User: The target is an acyl carrier protein from Streptomycetaceae.

Target sequence: MTEQQLTAYLVEFIADILDLPPGEVGTDVPLEYLGVDSATALVLVTCLSEYLRREVRPVEVFDHPSVQELAEHLAGPVSEGAGAA

Starting nanobody binder: EVQLQASGGGFVQPGGSLRLSCAASGSTLGFLAMGWFRQAPGKEREFVSAISLLTGRTSYYADSVKGRFTISRDNSKNTVYLQMNSLRAEDTATYYCAPASLVTGRPVYDYWGQGTQVTVSS

Co-folded model of the target and the binder:
């Protein structure tokens, strides 16, 4: 999964659950400021785990609390190739 | 892995109605939306409608079906419906359901089942 694909996924999730236009979902602000509470964040973690077919833990959202930060984290360093450095 | 089964097709006269069902045999958790697509012989598969799986509040329609078709879902059974009213000959196609993007209306994965045939003819 690319960072761009994960950003789109996160924006779609937030826009739907909070009944917002996708363009109003700021990618650089904390999820809490958008209105994502703890229960919603746990639903997101579960959805992400199923979507990515790997374990995503709640701490990953708490440590990367914006769409931009979380998408970058979930894409991981290998998404750009190990030799790209 | 989730299996998707479209059903409810049939033969109907113009102006008639049909209700299609898309049932998932596994968890749809992780997919944000389910979409209906259709393919007539000799044509490319085209988007018909999509609905959010998390809330069911957000739904999209292709212009050609807007006002005639209604997408809905069952709150607890991972089943999505397409109510098709005022059917026309040009609605004749095989109808498929698949996970979709709410923003683009495109399939997320290649999760095509056999589909269900809808034939509208006098």
């Amino acid at each position: 999964m690319t960072e761009q694909q994960l950003t789109a996924y996160l924006v779609e999730f937030i826009a739907d659950i909070l009944d917002l236009p996708p363009g109003e979902v700021g990618t650089d602000v904390p999820l809490e400021y958008l209105g994502v509470d703890s229960a919603t964040a746990l639903v997101l973690v579960t959805c992400l785990s199923e979507y990515l077919r790997r374990e995503v833990r709640p701490v990953e959202v708490f440590d990367h609390p914006s769409v931009q930060e979380l998408a970058e984290h979930l894409a991981g360093p290998v998404s750009e190739g190990a030799g790209a450095a | 892995e989730v299996q998707l089964q479209a059903s409810g097709g049939g033969f109907v006269q113009p102006g008639g109605s049909l209700r299609l069902s898309c049932a998932a045999s596994g968890s749809t958790l992780g997919f944000l939306a389910m979409g209906w697509f259709r393919q007539a012989p000799g044509k490319e598969r085209e988007f018909v409608s999509a609905i959010s799986l998390l809330t069911g509040r957000t739904s999209y329609y292709a212009d050609s079906v807007k006002g005639r078709f209604t997408i809905s879902r069952d709150n607890s059974k991972n089943t999505v419906y397409l109510q098709m009213n005022s059917l026309r000959a040009e609605d004749t196609a095989t109808y498929y359901c698949a996970p979709a993007s709410l923003v683009t209306g495109r399939p997320v994965y290649d999760y095509w089942g056999q589909g269900t045939q809808v034939t509208v003819s006098s």

Reply: Every structure and outcome here is a computed prediction, not a laboratory measurement.

User: The first step makes S52Q in the binder's CDR2 loop and L102E in CDR3. S52 hydrogen-bonds to target D16, while L102 rests against D16 and bonds through its backbone to target E12. Does this pair reduce predicted affinity?

Reply: Yes, predicted affinity decreases, so the starting design stays. No reliable pose emerges to show new contacts. Glutamate may be repelled by those acidic target residues, or glutamine may be too long for serine's place.

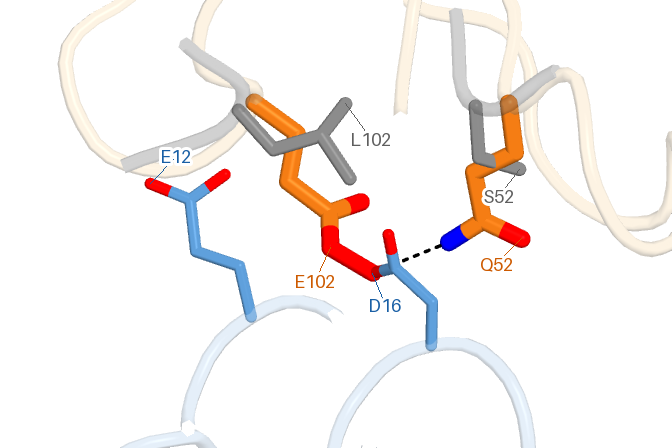
S52Q and L102E with target E12 and D16, showing old side chains in gray, new ones in orange and target residues in blue. In every panel, a dashed line is a polar contact in that particular model; a bond that most other predictions lack is treated as absent in the text.

User: Say we engineer L54A into CDR2, where leucine lies against target F13. Predicted gain, loss, or no real change in binding?

Reply: A large predicted loss, and the binder's placement becomes uncertain. Alanine probably cannot reach the aromatic ring, suggesting that this hydrophobic contact anchors the interface.

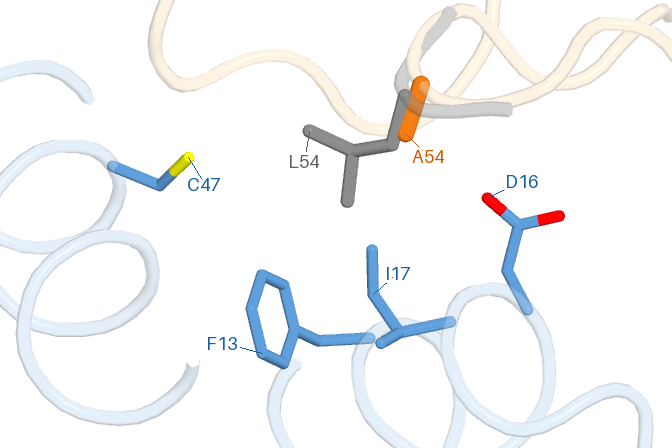
L54A with target F13, D16, I17 and C47.

User: Take G30D in CDR1 with L54I. The binder's G30 backbone hydrogen-bonds to target Y9, and L54 meets target F13. Is this variant predicted to bind more tightly than the starting design?

Reply: No, it is expected to bind far less tightly, with no dependable pose. Aspartate adds bulk and negative charge against an acidic target, while isoleucine branches closer to the backbone than leucine. Either could be responsible.

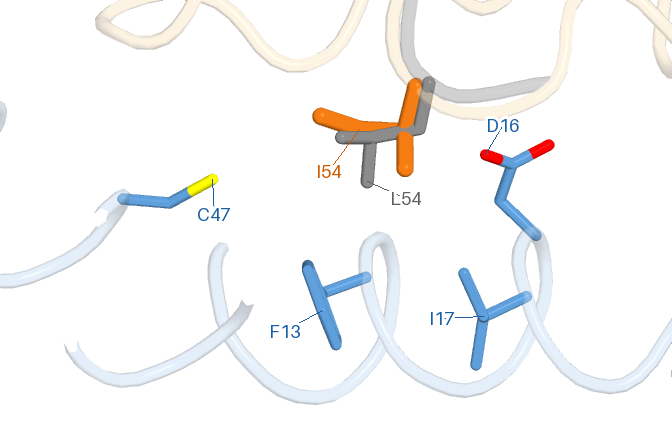
L54I with target F13, D16, I17 and C47.

User: Next come L29P and F31Y in CDR1, with V108E in CDR3. L29 touches target E50, F31 has no consistent partner, and V108 grazes target Y51. What is the predicted verdict: a help, a hindrance, or neither?

Reply: A help to predicted binding, making this the best design so far. P29 keeps the E50 contact, Y31 settles against target Y51, and E108 both touches and hydrogen-bonds to Y51. The binder's G30 backbone also gains a bond to E50. Fuller contact with Y51 and a loop stiffened by proline are plausible reasons, though the mutations share the credit.

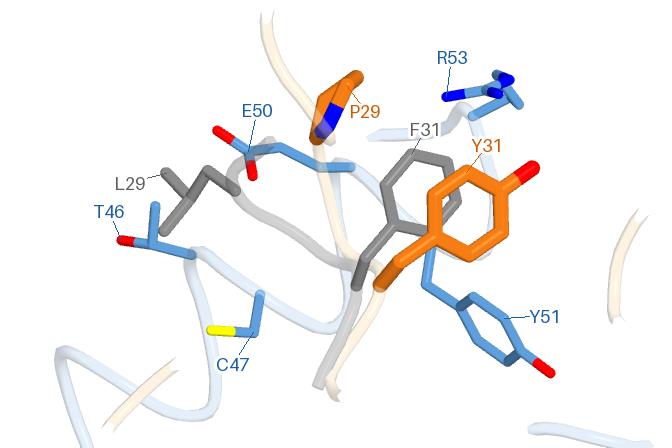
L29P and F31Y with target T46, C47, E50, Y51 and R53.

User: On that design, try P29S, E108V and, in CDR2, T58R. P29 touches target E50, while E108 and T58 hydrogen-bond to target Y51 and D16 respectively. Does this reduce modelled affinity?

Reply: Yes, modelled affinity falls, and the set is dropped. R58 forms a salt bridge with target D19 and bonds to the target backbone at A15 and L20. S29 and V108 still touch their partners, but the hydrogen bond to Y51 disappears, as does binder G30's bond to E50. Those losses may outweigh what arginine adds.

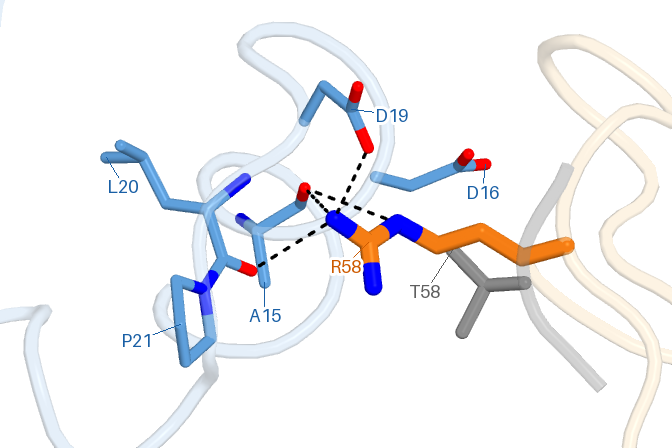
T58R with target A15, D16, D19, L20 and P21.

User: Say we introduce L54F, L102Q and E108D. L54 now sits against target F13 and I17, L102 touches target E12 and bonds to it through the backbone, and E108 bonds to target Y51. Gain, loss, or no real change in computed binding?

Reply: A large computed loss, and the binder shifts position. F54 meets target F13 and C47 but leaves I17, Q102 only brushes E12, and D108 has no lasting contact. The bulky ring may displace the binder, and aspartate may be too short to reach Y51.

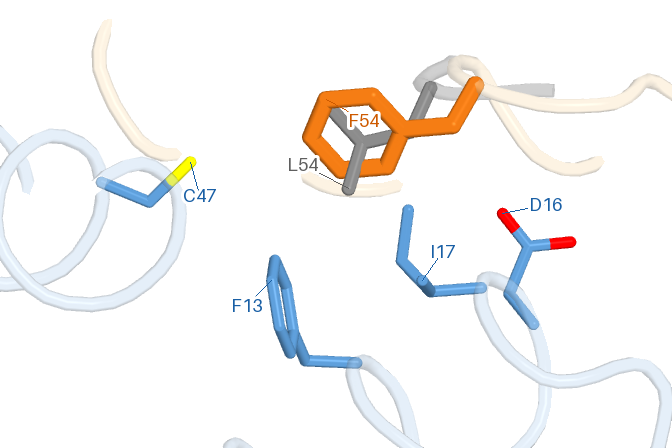
L54F with target F13, D16, I17 and C47.

User: Now pair T58R with L102V. T58 hydrogen-bonds to target D16, and L102 engages target E12. Is this variant expected to bind more tightly than the best design so far?

Reply: Yes, more tightly in the prediction, and both mutations carry forward. R58 lies along target D19 and L20, forming a salt bridge with the former and bonding to the latter's backbone. V102 preserves the E12 contacts. Binder S52 and L54 add contacts with D16, and framework Y60 reaches target P22, although binder S101 loses its bond to E12. Arginine plausibly suits this acidic loop, but since T58R also appears in a losing step, its companions evidently matter.

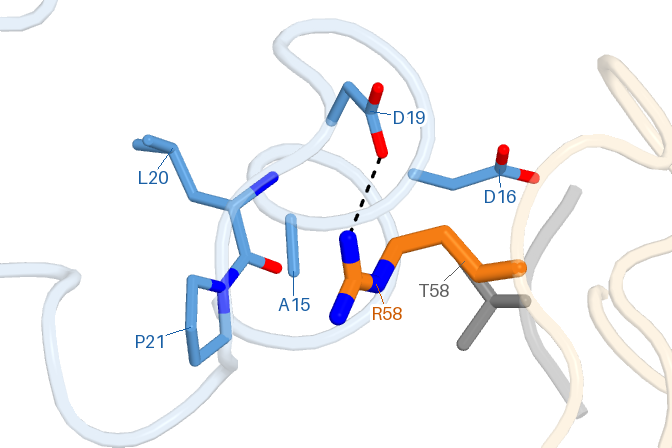
T58R with target A15, D16, D19, L20 and P21.

User: What is your verdict on A33Q in CDR1, where alanine only skims target E12: a predicted help, a hindrance, or neither?

Reply: A predicted help, so it joins the best design so far. Q33 rests against E12, binder S101 regains its hydrogen bond there, and binder V103 adds a backbone bond to E12 while losing touch with target V11. Binder R57 also meets target D19. The longer, uncharged polar side chain probably fills space beside E12 and steadies its other partners.

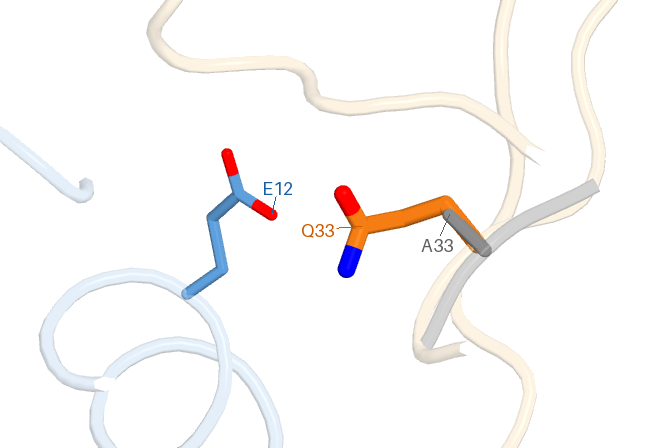
A33Q with target E12.

User: Consider G30A, at the CDR1 glycine whose backbone bonds to target Y9 and E50. Does it reduce predicted affinity?

Reply: Yes, predicted affinity drops. A30 keeps the Y9 bond and touches target C47 and E50, but the E50 hydrogen bond goes. Binder P29 also leaves E50, and binder L54 leaves C47. Even a methyl group seems to nudge this close fit apart.

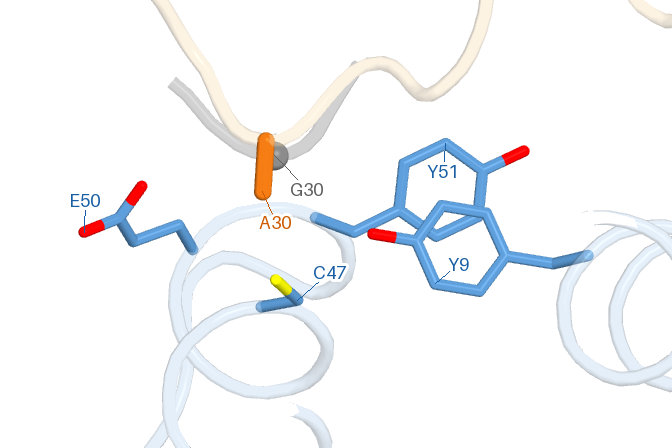
G30A with target Y9, C47, E50 and Y51.

User: Suppose we make Y31A and L32F in CDR1, plus R57I in CDR2. Y31 touches target Y51, L32 nestles among target Y9, E12 and F13, and R57 contacts target D19 and bonds to the target's I17 backbone. Predicted gain, loss, or no real change?

Reply: A large loss in predicted binding, without a trustworthy pose. Removing an aromatic contact, crowding leucine's site and taking positive charge from beside an acidic loop could each contribute.

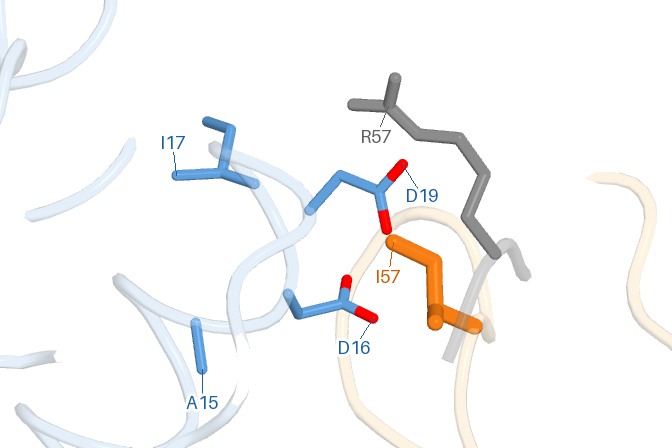
R57I with target A15, D16, I17 and D19.

User: This step combines L54I with S101D in CDR3. L54 contacts target F13, I17 and C47, with a backbone bond to target D16, and S101 hydrogen-bonds to target E12. Is binding modelled as tighter than in the best design so far?

Reply: No, modelled binding is far weaker. I54 loses C47 but keeps its other partners. D101 bonds to target Y51 instead of E12, and binder V102 and V103 give up their backbone bonds to E12, touching target Y9 and Q5 respectively. Binder Y60 trades target P22 for a bond to E12. Repulsion between D101 and E12 may rearrange CDR3, though isoleucine's share cannot be separated.

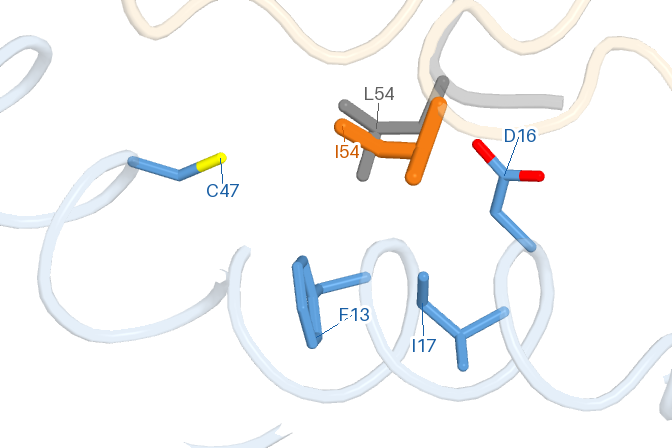
L54I with target F13, D16, I17 and C47.

User: Could you judge L32N, T55P and A100R together? L32 sits among target Y9, E12 and F13, T55 in CDR2 hydrogen-bonds to target D16 and touches target I17, and A100 in CDR3 hardly reaches E12. Help, hindrance, or neither for predicted binding?

Reply: A major predicted hindrance, leaving the new contacts unresolved. Asparagine is a polar substitute beside aromatic rings, proline lacks threonine's hydroxyl and backbone NH for hydrogen bonding, and arginine may simply not fit.

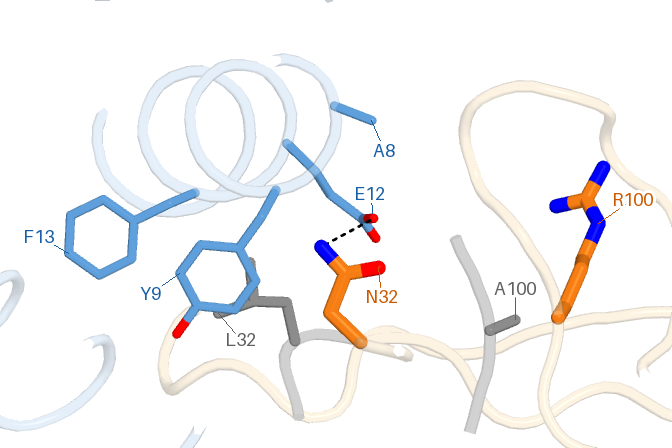
L32N and A100R with target A8, Y9, E12 and F13.

User: How about L32W, R58I and A100N? L32 contacts target Y9, E12 and F13, R58 has its salt bridge to target D19, and A100 grazes E12. Do they reduce computed affinity?

Reply: Yes, computed affinity falls sharply, and no convincing pose is found. Tryptophan may overfill leucine's space, and isoleucine cannot form the salt bridge. What asparagine does is unclear.

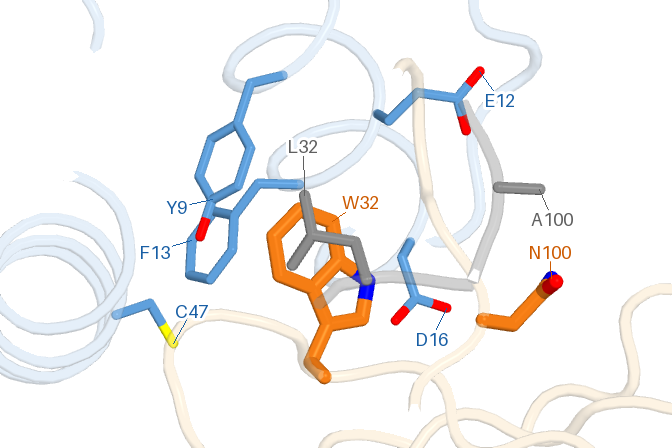
L32W and A100N with target Y9, E12, F13, D16 and C47.

User: Say we make L32A alone, trimming the side chain that meets target Y9, E12 and F13. Gain, loss, or no real change in predicted binding?

Reply: A predicted loss. A32 retains only Y9, and binder L54 loses contact with target C47. This isolates position 32 and suggests that leucine's reach is needed to span the patch.

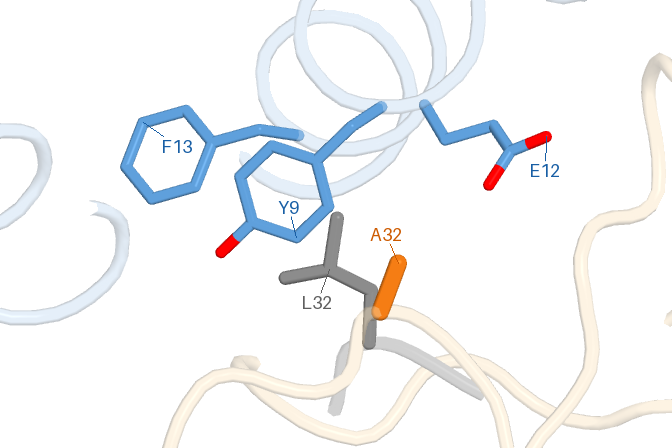
L32A with target Y9, E12 and F13.

User: Take L32Y with R58H, replacing the leucine against target Y9, E12 and F13 and the arginine along target D19 and L20. Is tighter binding predicted than for the best design so far?

Reply: No, predicted binding is much weaker, and the pose is too uncertain to read. Tyrosine may crowd the target helix, while histidine, shorter and mostly neutral, is probably a poor replacement in the salt bridge.

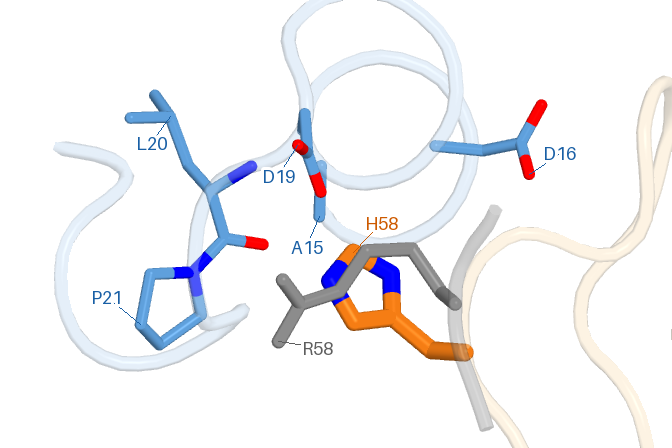
R58H with target A15, D16, D19, L20 and P21.

User: And your verdict on P29F, where the CDR1 proline leans on target E50: help, hindrance, or neither for modelled binding?

Reply: A severe hindrance to modelled binding. With no reliable placement, contacts cannot explain it. Leucine and serine both keep the E50 contact in other variants, so the aromatic bulk may matter beyond the loss of proline's rigidity.

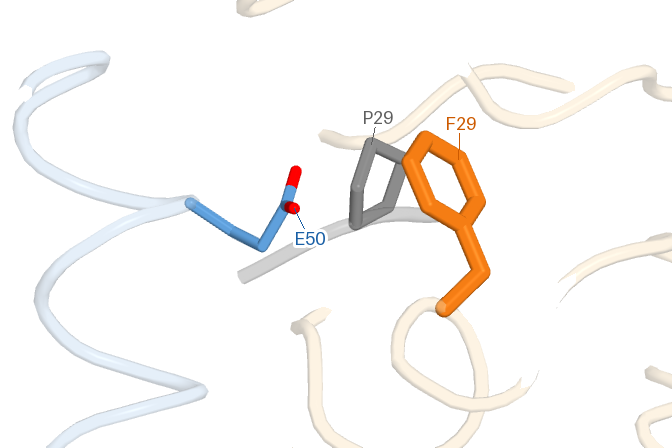
P29F with target E50.

User: G30K replaces the glycine whose backbone bonds to target Y9 and E50. Does it reduce expected affinity?

Reply: Yes, expected affinity decreases. K30 keeps the Y9 bond and touches target C47 and E50, and binder V103 regains target V11. However, the backbone bond to E50 and binder P29's contact there both vanish, and no salt bridge appears. The resemblance to G30A suggests little room for a side chain, even one of complementary charge.

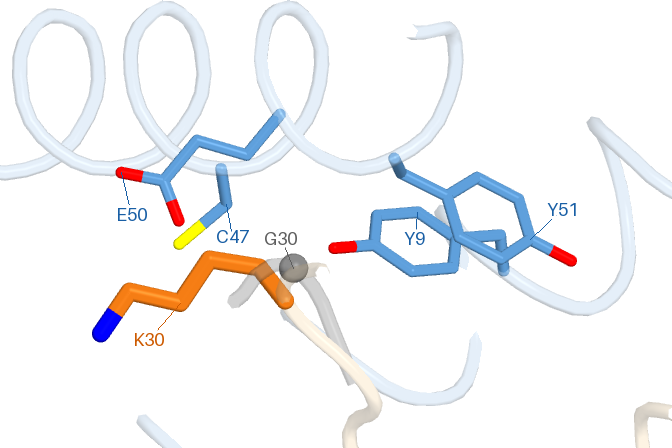
G30K with target Y9, C47, E50 and Y51.

User: Which design comes out best overall?

Reply: The one carrying L29P, F31Y, A33Q, T58R, L102V and V108E. It is predicted to bind far better than the start, with a confidently modelled interface.

Final sequence: EVQLQASGGGFVQPGGSLRLSCAASGSTPGYLQMGWFRQAPGKEREFVSAISLLTGRRSYYADSVKGRFTISRDNSKNTVYLQMNSLRAEDTATYYCAPASVVTGRPEYDYWGQGTQVTVSS

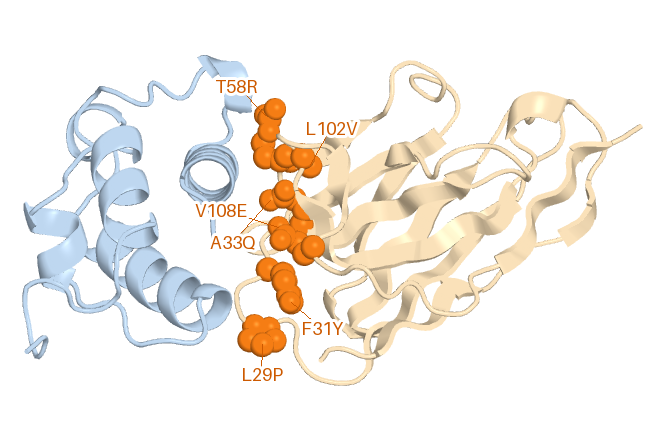
The whole final complex, with the target pale blue, the binder pale orange and side chains that differ from the start as orange spheres.

User: What does this target want from a binder?

Reply: The predictions favor medium-sized hydrophobic side chains around target F13: leucine at binder position 32, also reaching target Y9, and at 54, also reaching target I17 and C47. Alanine does worse at either, and every combination replacing them loses too.

Around these, the predictions favor polar partners for the target's acids. Binder Q33, S101 and the backbone at 102 and 103 surround target E12, binder S52 and T55 hydrogen-bond to target D16, and binder R57 and R58 flank target D19. Compact P29 and G30 suit target E50, while binder Y31 and E108 engage target Y51. Among the retained mutations, only A33Q is shown to help alone.

They argue against a side chain at binder position 30, phenylalanine at 29 and, less certainly, aromatics at 32 or 54. Acids at 101 or 102 also look risky beside target E12, although binder E108 is tolerated near that same charge, perhaps because it has Y51 to bond with.